# Reading substitutions in a minibinder against a DUF7768 protein

The target is a DUF7768 domain-containing protein from Bacillota.

Target sequence: MQDRKLIYIASPLKGDIERNIRRATGYCRYVYAQGGIPLAPHVIFTQFLEDGIPADREAGRAMGLTLLAKCQELWAFGEPVSEGMKAEIAAAEAKGIKVRRFNNRCEPLEM

Starting minibinder: MRRRRGLRRIPEKDREIVLRVTREVVRDIAKALGVPVSSPRMRFIAKVLLDFFADVFNIDVRWLQ

Modelled complex:
Amino acid sequence: MQDRKLIYIASPLKGDIERNIRRATGYCRYVYAQGGIPLAPHVIFTQFLEDGIPADREAGRAMGLTLLAKCQELWAFGEPVSEGMKAEIAAAEAKGIKVRRFNNRCEPLEM
Amino acid sequence: MRRRRGLRRIPEKDREIVLRVTREVVRDIAKALGVPVSSPRMRFIAKVLLDFFADVFNIDVRWLQ
Repeated sequence: MQDRKLIYIASPLKGDIERNIRRATGYCRYVYAQGGIPLAPHVIFTQFLEDGIPADREAGRAMGLTLLAKCQELWAFGEPVSEGMKAEIAAAEAKGIKVRRFNNRCEPLEM
Repeated sequence: MRRRRGLRRIPEKDREIVLRVTREVVRDIAKALGVPVSSPRMRFIAKVLLDFFADVFNIDVRWLQ
């Protein structure tokens, strides 16, 4: 029996934060339907951290790296890739974690 | 009752992985925040994470409404 992969969800947050969190939840459901187990910092961490507080921003970065380290892949959703997403993708690449790109309709993008 | 319904909405084969991941993530987050894993804050974070999994893994008609 094959274990399901843990997949880090990278997606935009800035702008319409509530809508972006709803979109991230949809990306998580897509990942689960594809056989993965999603971990989405924008859905999880935003419930108890405020990005405008420097200590929270640093804690969020550290917790994001903690989540990423537990994942086999990072799936990035949405165009263009935001600055936060660029940092997450760079961290994944540095760790040898496979990166996949999708648009906001969960359609694969060519690298 | 609610606890039973929420956990039972997750396929049984995924329940152990979800609980394990939740425990591991909570421990690592507590370390990153410098707070005891047993603190009220960490208990809240654990609840947030379990609710997240329950919401995501329970893809049924109620979520489409």

All structures and binding effects here are computational predictions, with no experimental measurements behind them.

## 1. I45M/F57E

Both substitutions lie in binder helix 2, where Ile45 rests on target Phe48 and Phe57 on target Tyr32 and Ile37. The variant is predicted to bind more weakly, so the starting sequence remains the working design. Met45 reaches target Phe45 as well as Phe48. Glu57 keeps Tyr32 and makes a backbone hydrogen bond to target Arg29, but loses Ile37. A charge on this largely nonpolar patch may cost more than the new contacts return.

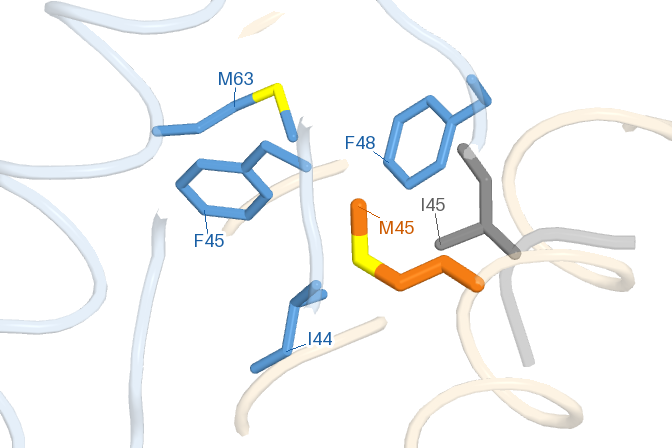
I45M, with the old side chain in gray, the new one in orange, and target Ile44, Phe45, Phe48 and Met63 in blue. These views use one predicted model apiece and draw its polar contacts as dashes; a bond that most other predictions lack is treated as absent in the text.

## 2. D28A/F53R

Binder Asp28, in helix 1, forms a salt bridge with target Lys70, while Phe53, in helix 2, covers target strand residues Ile37 and Leu39. Replacing both is computed to be strongly unfavorable. No reliable bound structure emerges, but the removed charge pair and an arginine facing hydrophobic residues are both plausible causes.

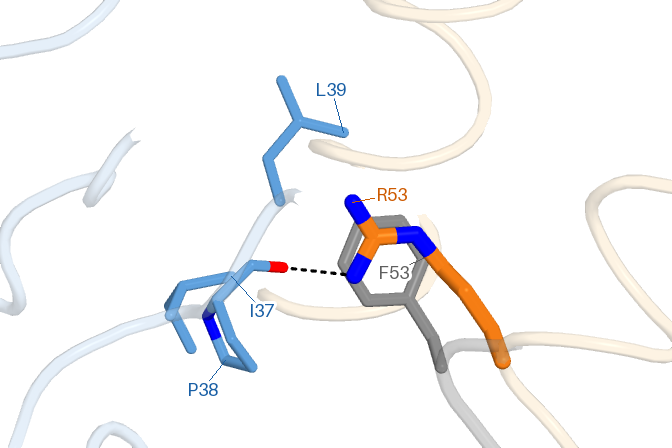
F53R beside target Ile37, Pro38 and Leu39.

## 3. D28L/I45S

Leucine replaces the binder aspartate paired with target Lys70, and serine replaces the isoleucine against target Phe48. This is predicted to impair binding severely, and the binder cannot be placed with confidence. Each side chain probably mismatches its partner: leucine cannot form a salt bridge, and serine offers an aromatic ring little surface.

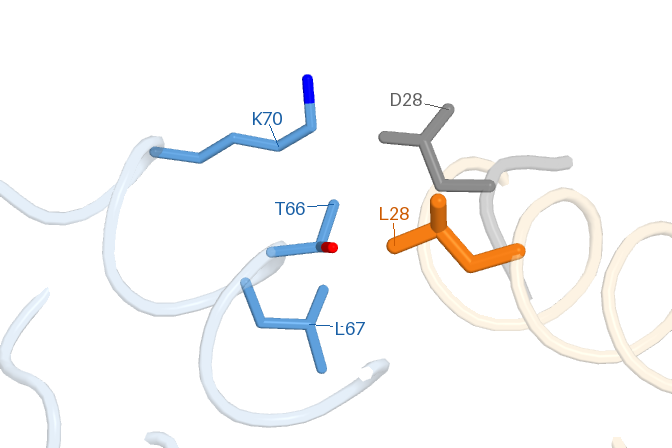
D28L near target Thr66, Leu67 and Lys70.

## 4. L33F/F53S

Binder Leu33, in helix 1, only grazes target Ala59 and Met63, whereas Phe53 sits against target Ile37 and Leu39. The variant is predicted to bind far more weakly, with an uncertain binding geometry. Serine may leave the hydrophobic strand uncovered, though the larger residue at position 33 could also contribute.

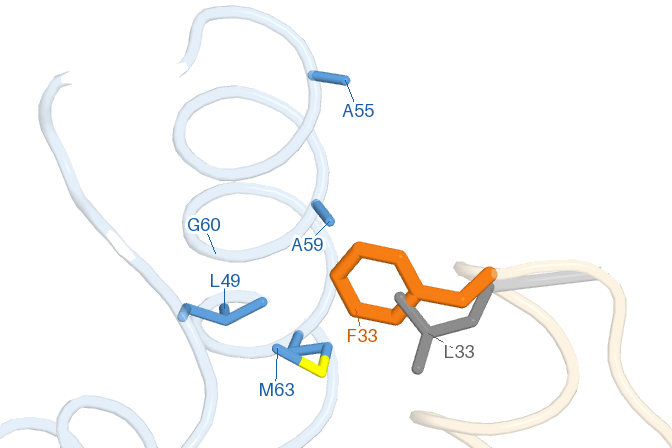
L33F, with the variant laid onto the working design's pose, near target Leu49, Ala59 and Met63.

## 5. L49S/F52D

In binder helix 2, Leu49 touches target Ile44, and Phe52 nestles among target Cys28, Pro38, Leu39, Ala40, Val43 and Ile44. The pair of substitutions is computed to be highly unfavorable and yields no dependable model of the complex. Small polar side chains would likely underfill this site, and burying aspartate means stripping water from a charge.

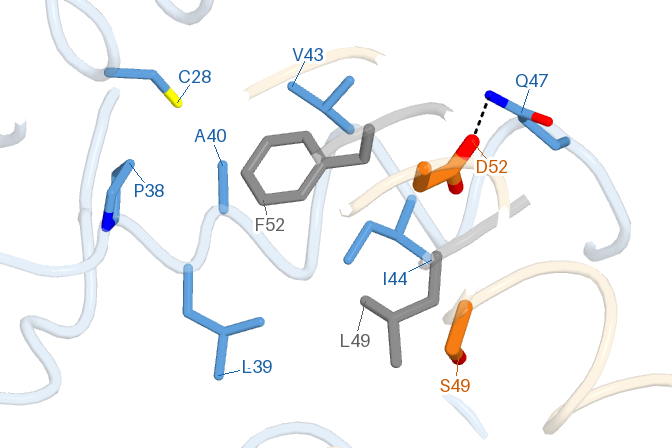
F52D and L49S with target Cys28, Pro38, Leu39, Ala40, Val43 and Ile44.

## 6. A32L/L49Y

Binder Ala32, in helix 1, has no consistent target partner, and Leu49 leans on target Ile44. Together these substitutions are predicted to impair binding. Leu32 reaches target Ala62, and Tyr49 adds target Leu67. However, binder Val48 loses target Ile44, and binder Phe52 loses target Pro38 and Leu39. The bulky tyrosine may shift helix 2, gaining contact at its neighbors' expense.

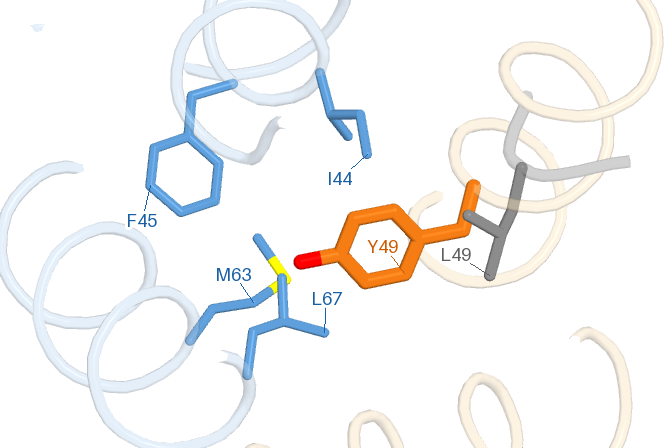
L49Y among target Ile44, Phe45, Met63 and Leu67.

## 7. D14Y/I59S

Binder Asp14, in helix 1, forms a salt bridge with target Arg4 and a hydrogen bond with target Tyr32, which binder loop residue Ile59 also touches. Much weaker binding is predicted for the variant. Its contacts cannot be read reliably, but it probably sacrifices both the charge pair and some support around Tyr32.

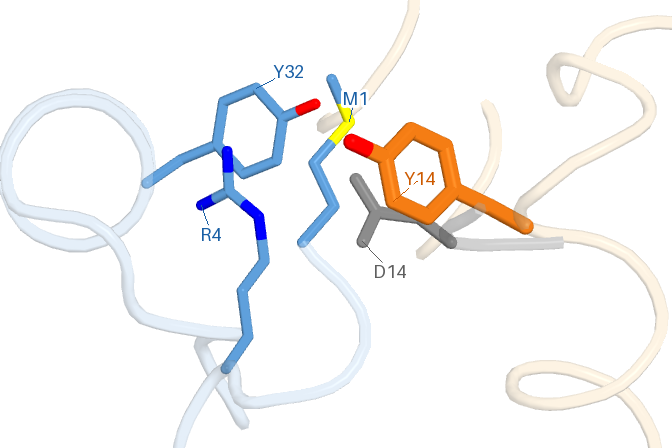
D14Y near target Met1, Arg4 and Tyr32.

## 8. E24K/D28T

Binder Glu24 and Asp28, a turn apart in helix 1, both form salt bridges with target Lys70. Changing them is computed to be unfavorable and leaves the binder's placement in doubt. The likely reason is electrostatic, since Lys70 would lose both acidic partners and face another lysine.

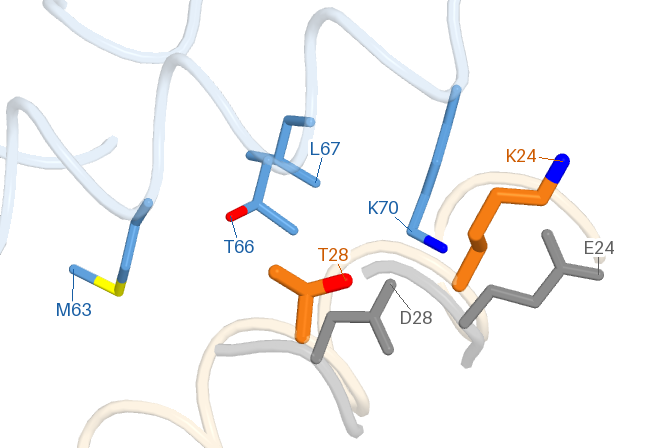
D28T and E24K with target Met63, Thr66, Leu67 and Lys70.

## 9. L49R/V56L

Along binder helix 2, Leu49 meets target Ile44, and Val56 fits against target Cys28 and Pro38. These substitutions are predicted to impair binding greatly, and no convincing complex results. Arginine may bring charge into a hydrophobic region, while leucine may crowd the space valine occupies.

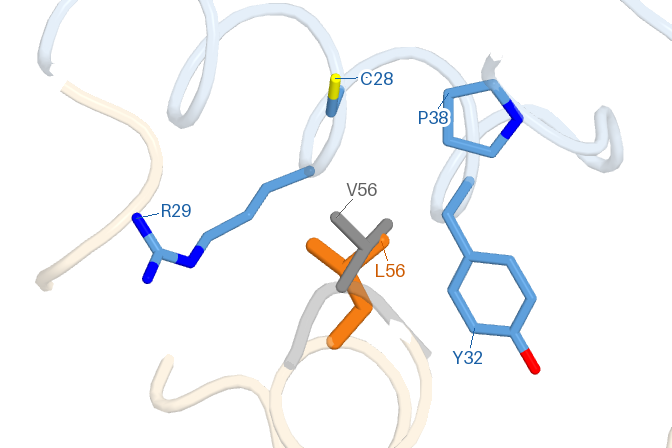
V56L beside target Cys28, Arg29, Tyr32 and Pro38.

## 10. E24Y/V48H

Binder Glu24 pairs with target Lys70, and Val48, in helix 2, lies against target Ile44 and Gln47. The variant is computed to be very unfavorable, so the working design is still the starting one. Without a trustworthy pose, one can only suggest a lost salt bridge and a poor fit for the larger, more polar histidine.

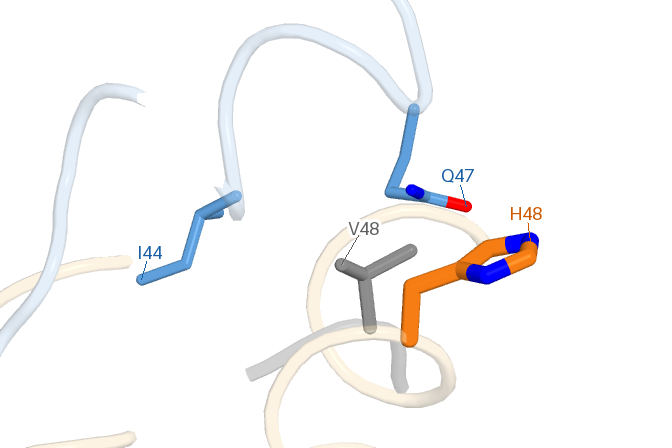
V48H next to target Ile44 and Gln47.

## 11. I29F/A32I

In binder helix 1, Ile29 touches only target Met63, and Ala32 makes no stable contact. This variant is predicted to bind much more tightly and becomes the working design. Phe29 spans target Phe45, Phe48, Met63, Thr66 and Leu67, while Ile32 covers target Ala59, Ala62 and Met63. The larger hydrophobic side chains appear to fill unused space along the target helices, outweighing the lost hydrogen bond from binder Asp14 to target Tyr32. Neither is tested alone, so the credit belongs to the pair.

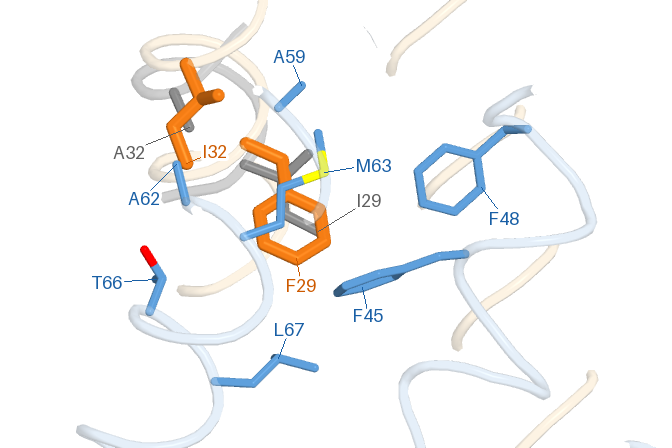
I29F and A32I with target Phe45, Phe48, Ala59, Ala62, Met63, Thr66 and Leu67.

## 12. I10V/F57L

In the new working design, binder loop residue Ile10 just brushes target Tyr32, and binder Phe57 rests on the same ring. Predicted binding is essentially unchanged, and the substitutions are not kept. Val10 has no persistent contact, while Leu57 touches target Tyr32 and Pro38. The Asp14 hydrogen bond returns, but binder Ile17 and Val18 lose target Ile37, so gains and losses may cancel.

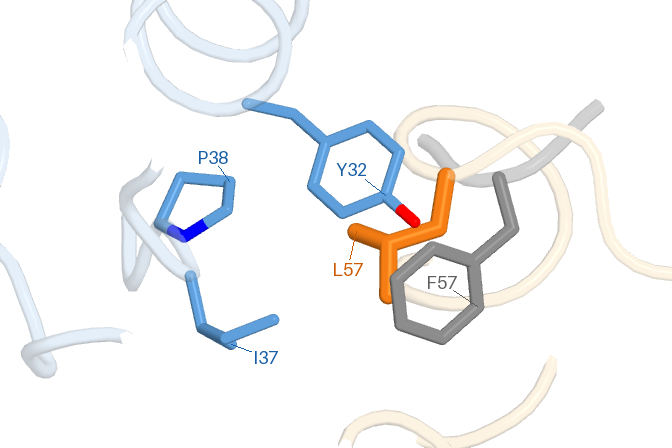
F57L beside target Tyr32, Ile37 and Pro38.

## 13. I17E/F44K

Binder Ile17, in helix 1, contacts target Asp3 and Ile37, and Phe44, in helix 2, lies against target Phe48. Introducing the two charges is computed to be unfavorable. Glu17 keeps Ile37 but sits near the negative Asp3, and Lys44 merely skims target Gln47. Repulsion and lost aromatic packing probably outweigh a new salt bridge between binder Arg41 and target Asp56.

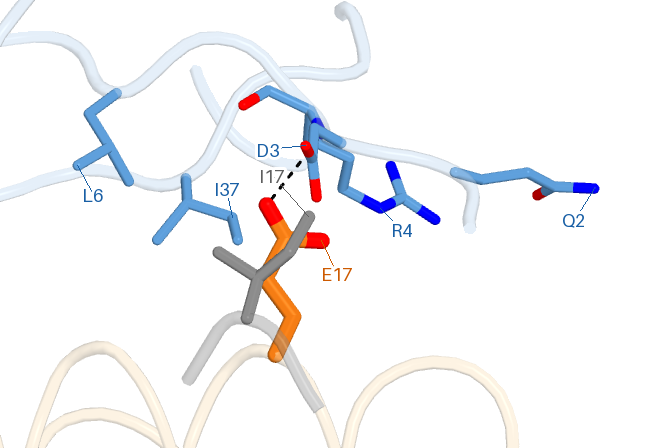
I17E near target Asp3, Arg4, Leu6 and Ile37.

## 14. E24M/F53Y

Methionine replaces binder Glu24, a partner of target Lys70, and a hydroxyl is added to the binder ring covering target Ile37 and Leu39. The result is predicted to bind far more weakly. Met24 touches Lys70 without a salt bridge. Tyr53 hydrogen-bonds to the backbone of target Pro38 but gives up the hydrophobic contacts, and binder Phe52 loses Pro38. The new bond seems poor compensation, though either substitution could dominate.

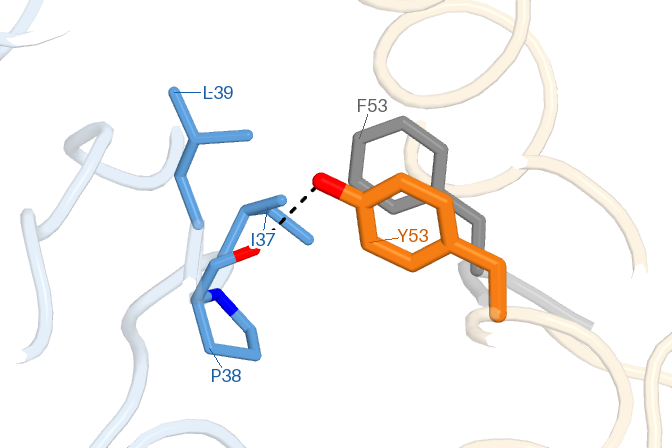
F53Y with target Ile37, Pro38 and Leu39.

## 15. A46R/F57L

In binder helix 2, Ala46 has no regular contact with the target, and Phe57 touches target Tyr32. The combination is predicted to improve binding, and both substitutions join the working design. Arg46 likewise finds no steady partner, while Leu57 meets target Tyr32 and Pro38. Binder Val56 regains target Cys28, and the Asp14 hydrogen bond returns. Variant 12 shows these same changes without a predicted gain, so the contacts do not explain the difference.

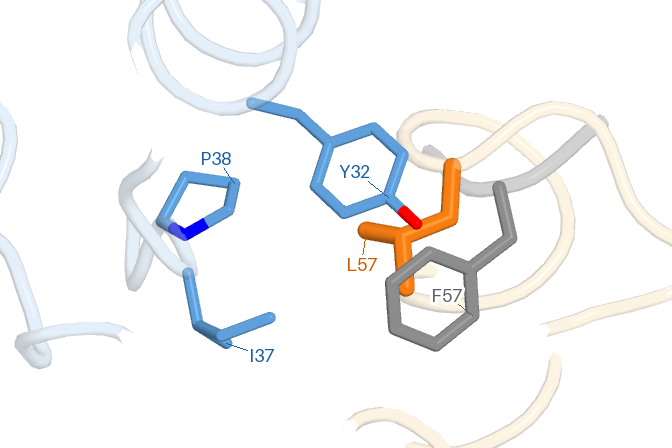
F57L with target Tyr32, Ile37 and Pro38.

## 16. F52Y/D55E

Binder Phe52 occupies the site lined by target Cys28, Pro38, Leu39, Ala40, Val43 and Ile44, and Asp55, a turn along helix 2, forms a salt bridge with target Arg29. The substitutions are computed to be about neutral and are not carried forward. Tyr52 hydrogen-bonds to the backbone of Pro38, Leu39 and Ala40, while Glu55 keeps the salt bridge and adds a backbone hydrogen bond to Arg29. Lost packing may offset these bonds, as Tyr52 no longer presses against Pro38 and Leu39, and binder Phe53 loses target Ile37.

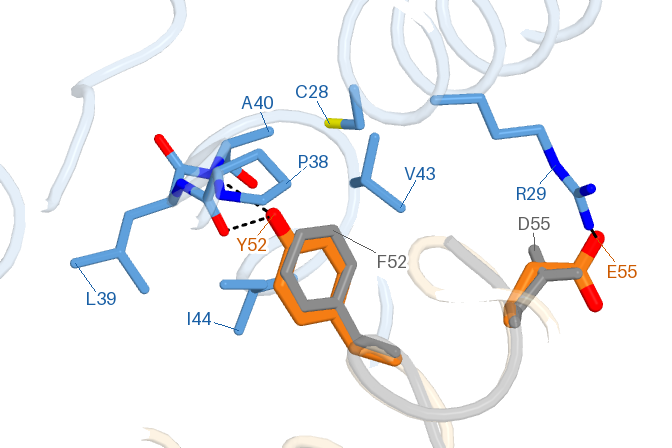
F52Y and D55E with target Cys28, Arg29, Pro38, Leu39, Ala40, Val43 and Ile44.

## What the predictions favor

The best design is variant 15, which carries I29F/A32I/A46R/F57L and is predicted to bind much more tightly than the start.

Final sequence: MRRRRGLRRIPEKDREIVLRVTREVVRDFAKILGVPVSSPRMRFIRKVLLDFFADVLNIDVRWLQ

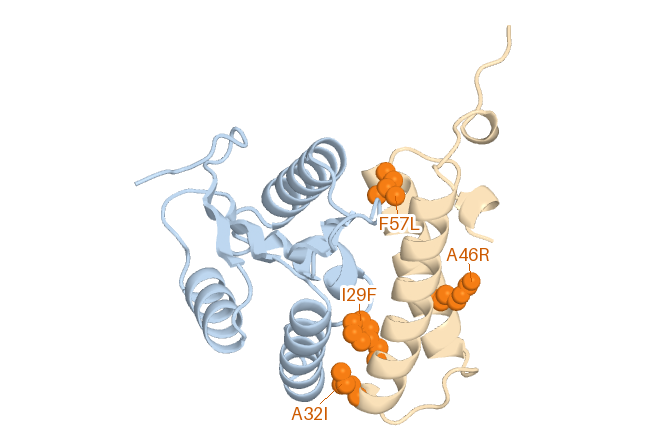
The final complex, with the target in pale blue, the binder in pale orange, and side chains that differ from the start as orange spheres.

The predictions favor a broad hydrophobic face across both binder helices. On helix 1, the largest gain comes from pairing aromatic Phe29 with branched Ile32 around target Met63. On helix 2, binder Phe44, Ile45, Val48 and Leu49 supply nonpolar cover for target Ile44 and Phe48. Binder position 52 suits an aromatic ring, with tyrosine tolerated alongside D55E, whereas position 53 fares best as phenylalanine against target Ile37 and Leu39. Binder Val56 and Leu57 complete the face near target Cys28, Tyr32 and Pro38. Binder Arg46 has no evident interface role.

Around this face, the models favor acidic binder residues opposite the target's basic ones: Asp14 with Arg4, Glu24 and Asp28 with Lys70, and Asp55 with Arg29.

They disfavor removing the acids at 14, 24 and 28, putting charged or small polar residues into the hydrophobic face, placing an acid beside target Asp3, and using tyrosine at 49 or 53. Because every variant changes two residues, these patterns are firmer than the verdict on any single substitution.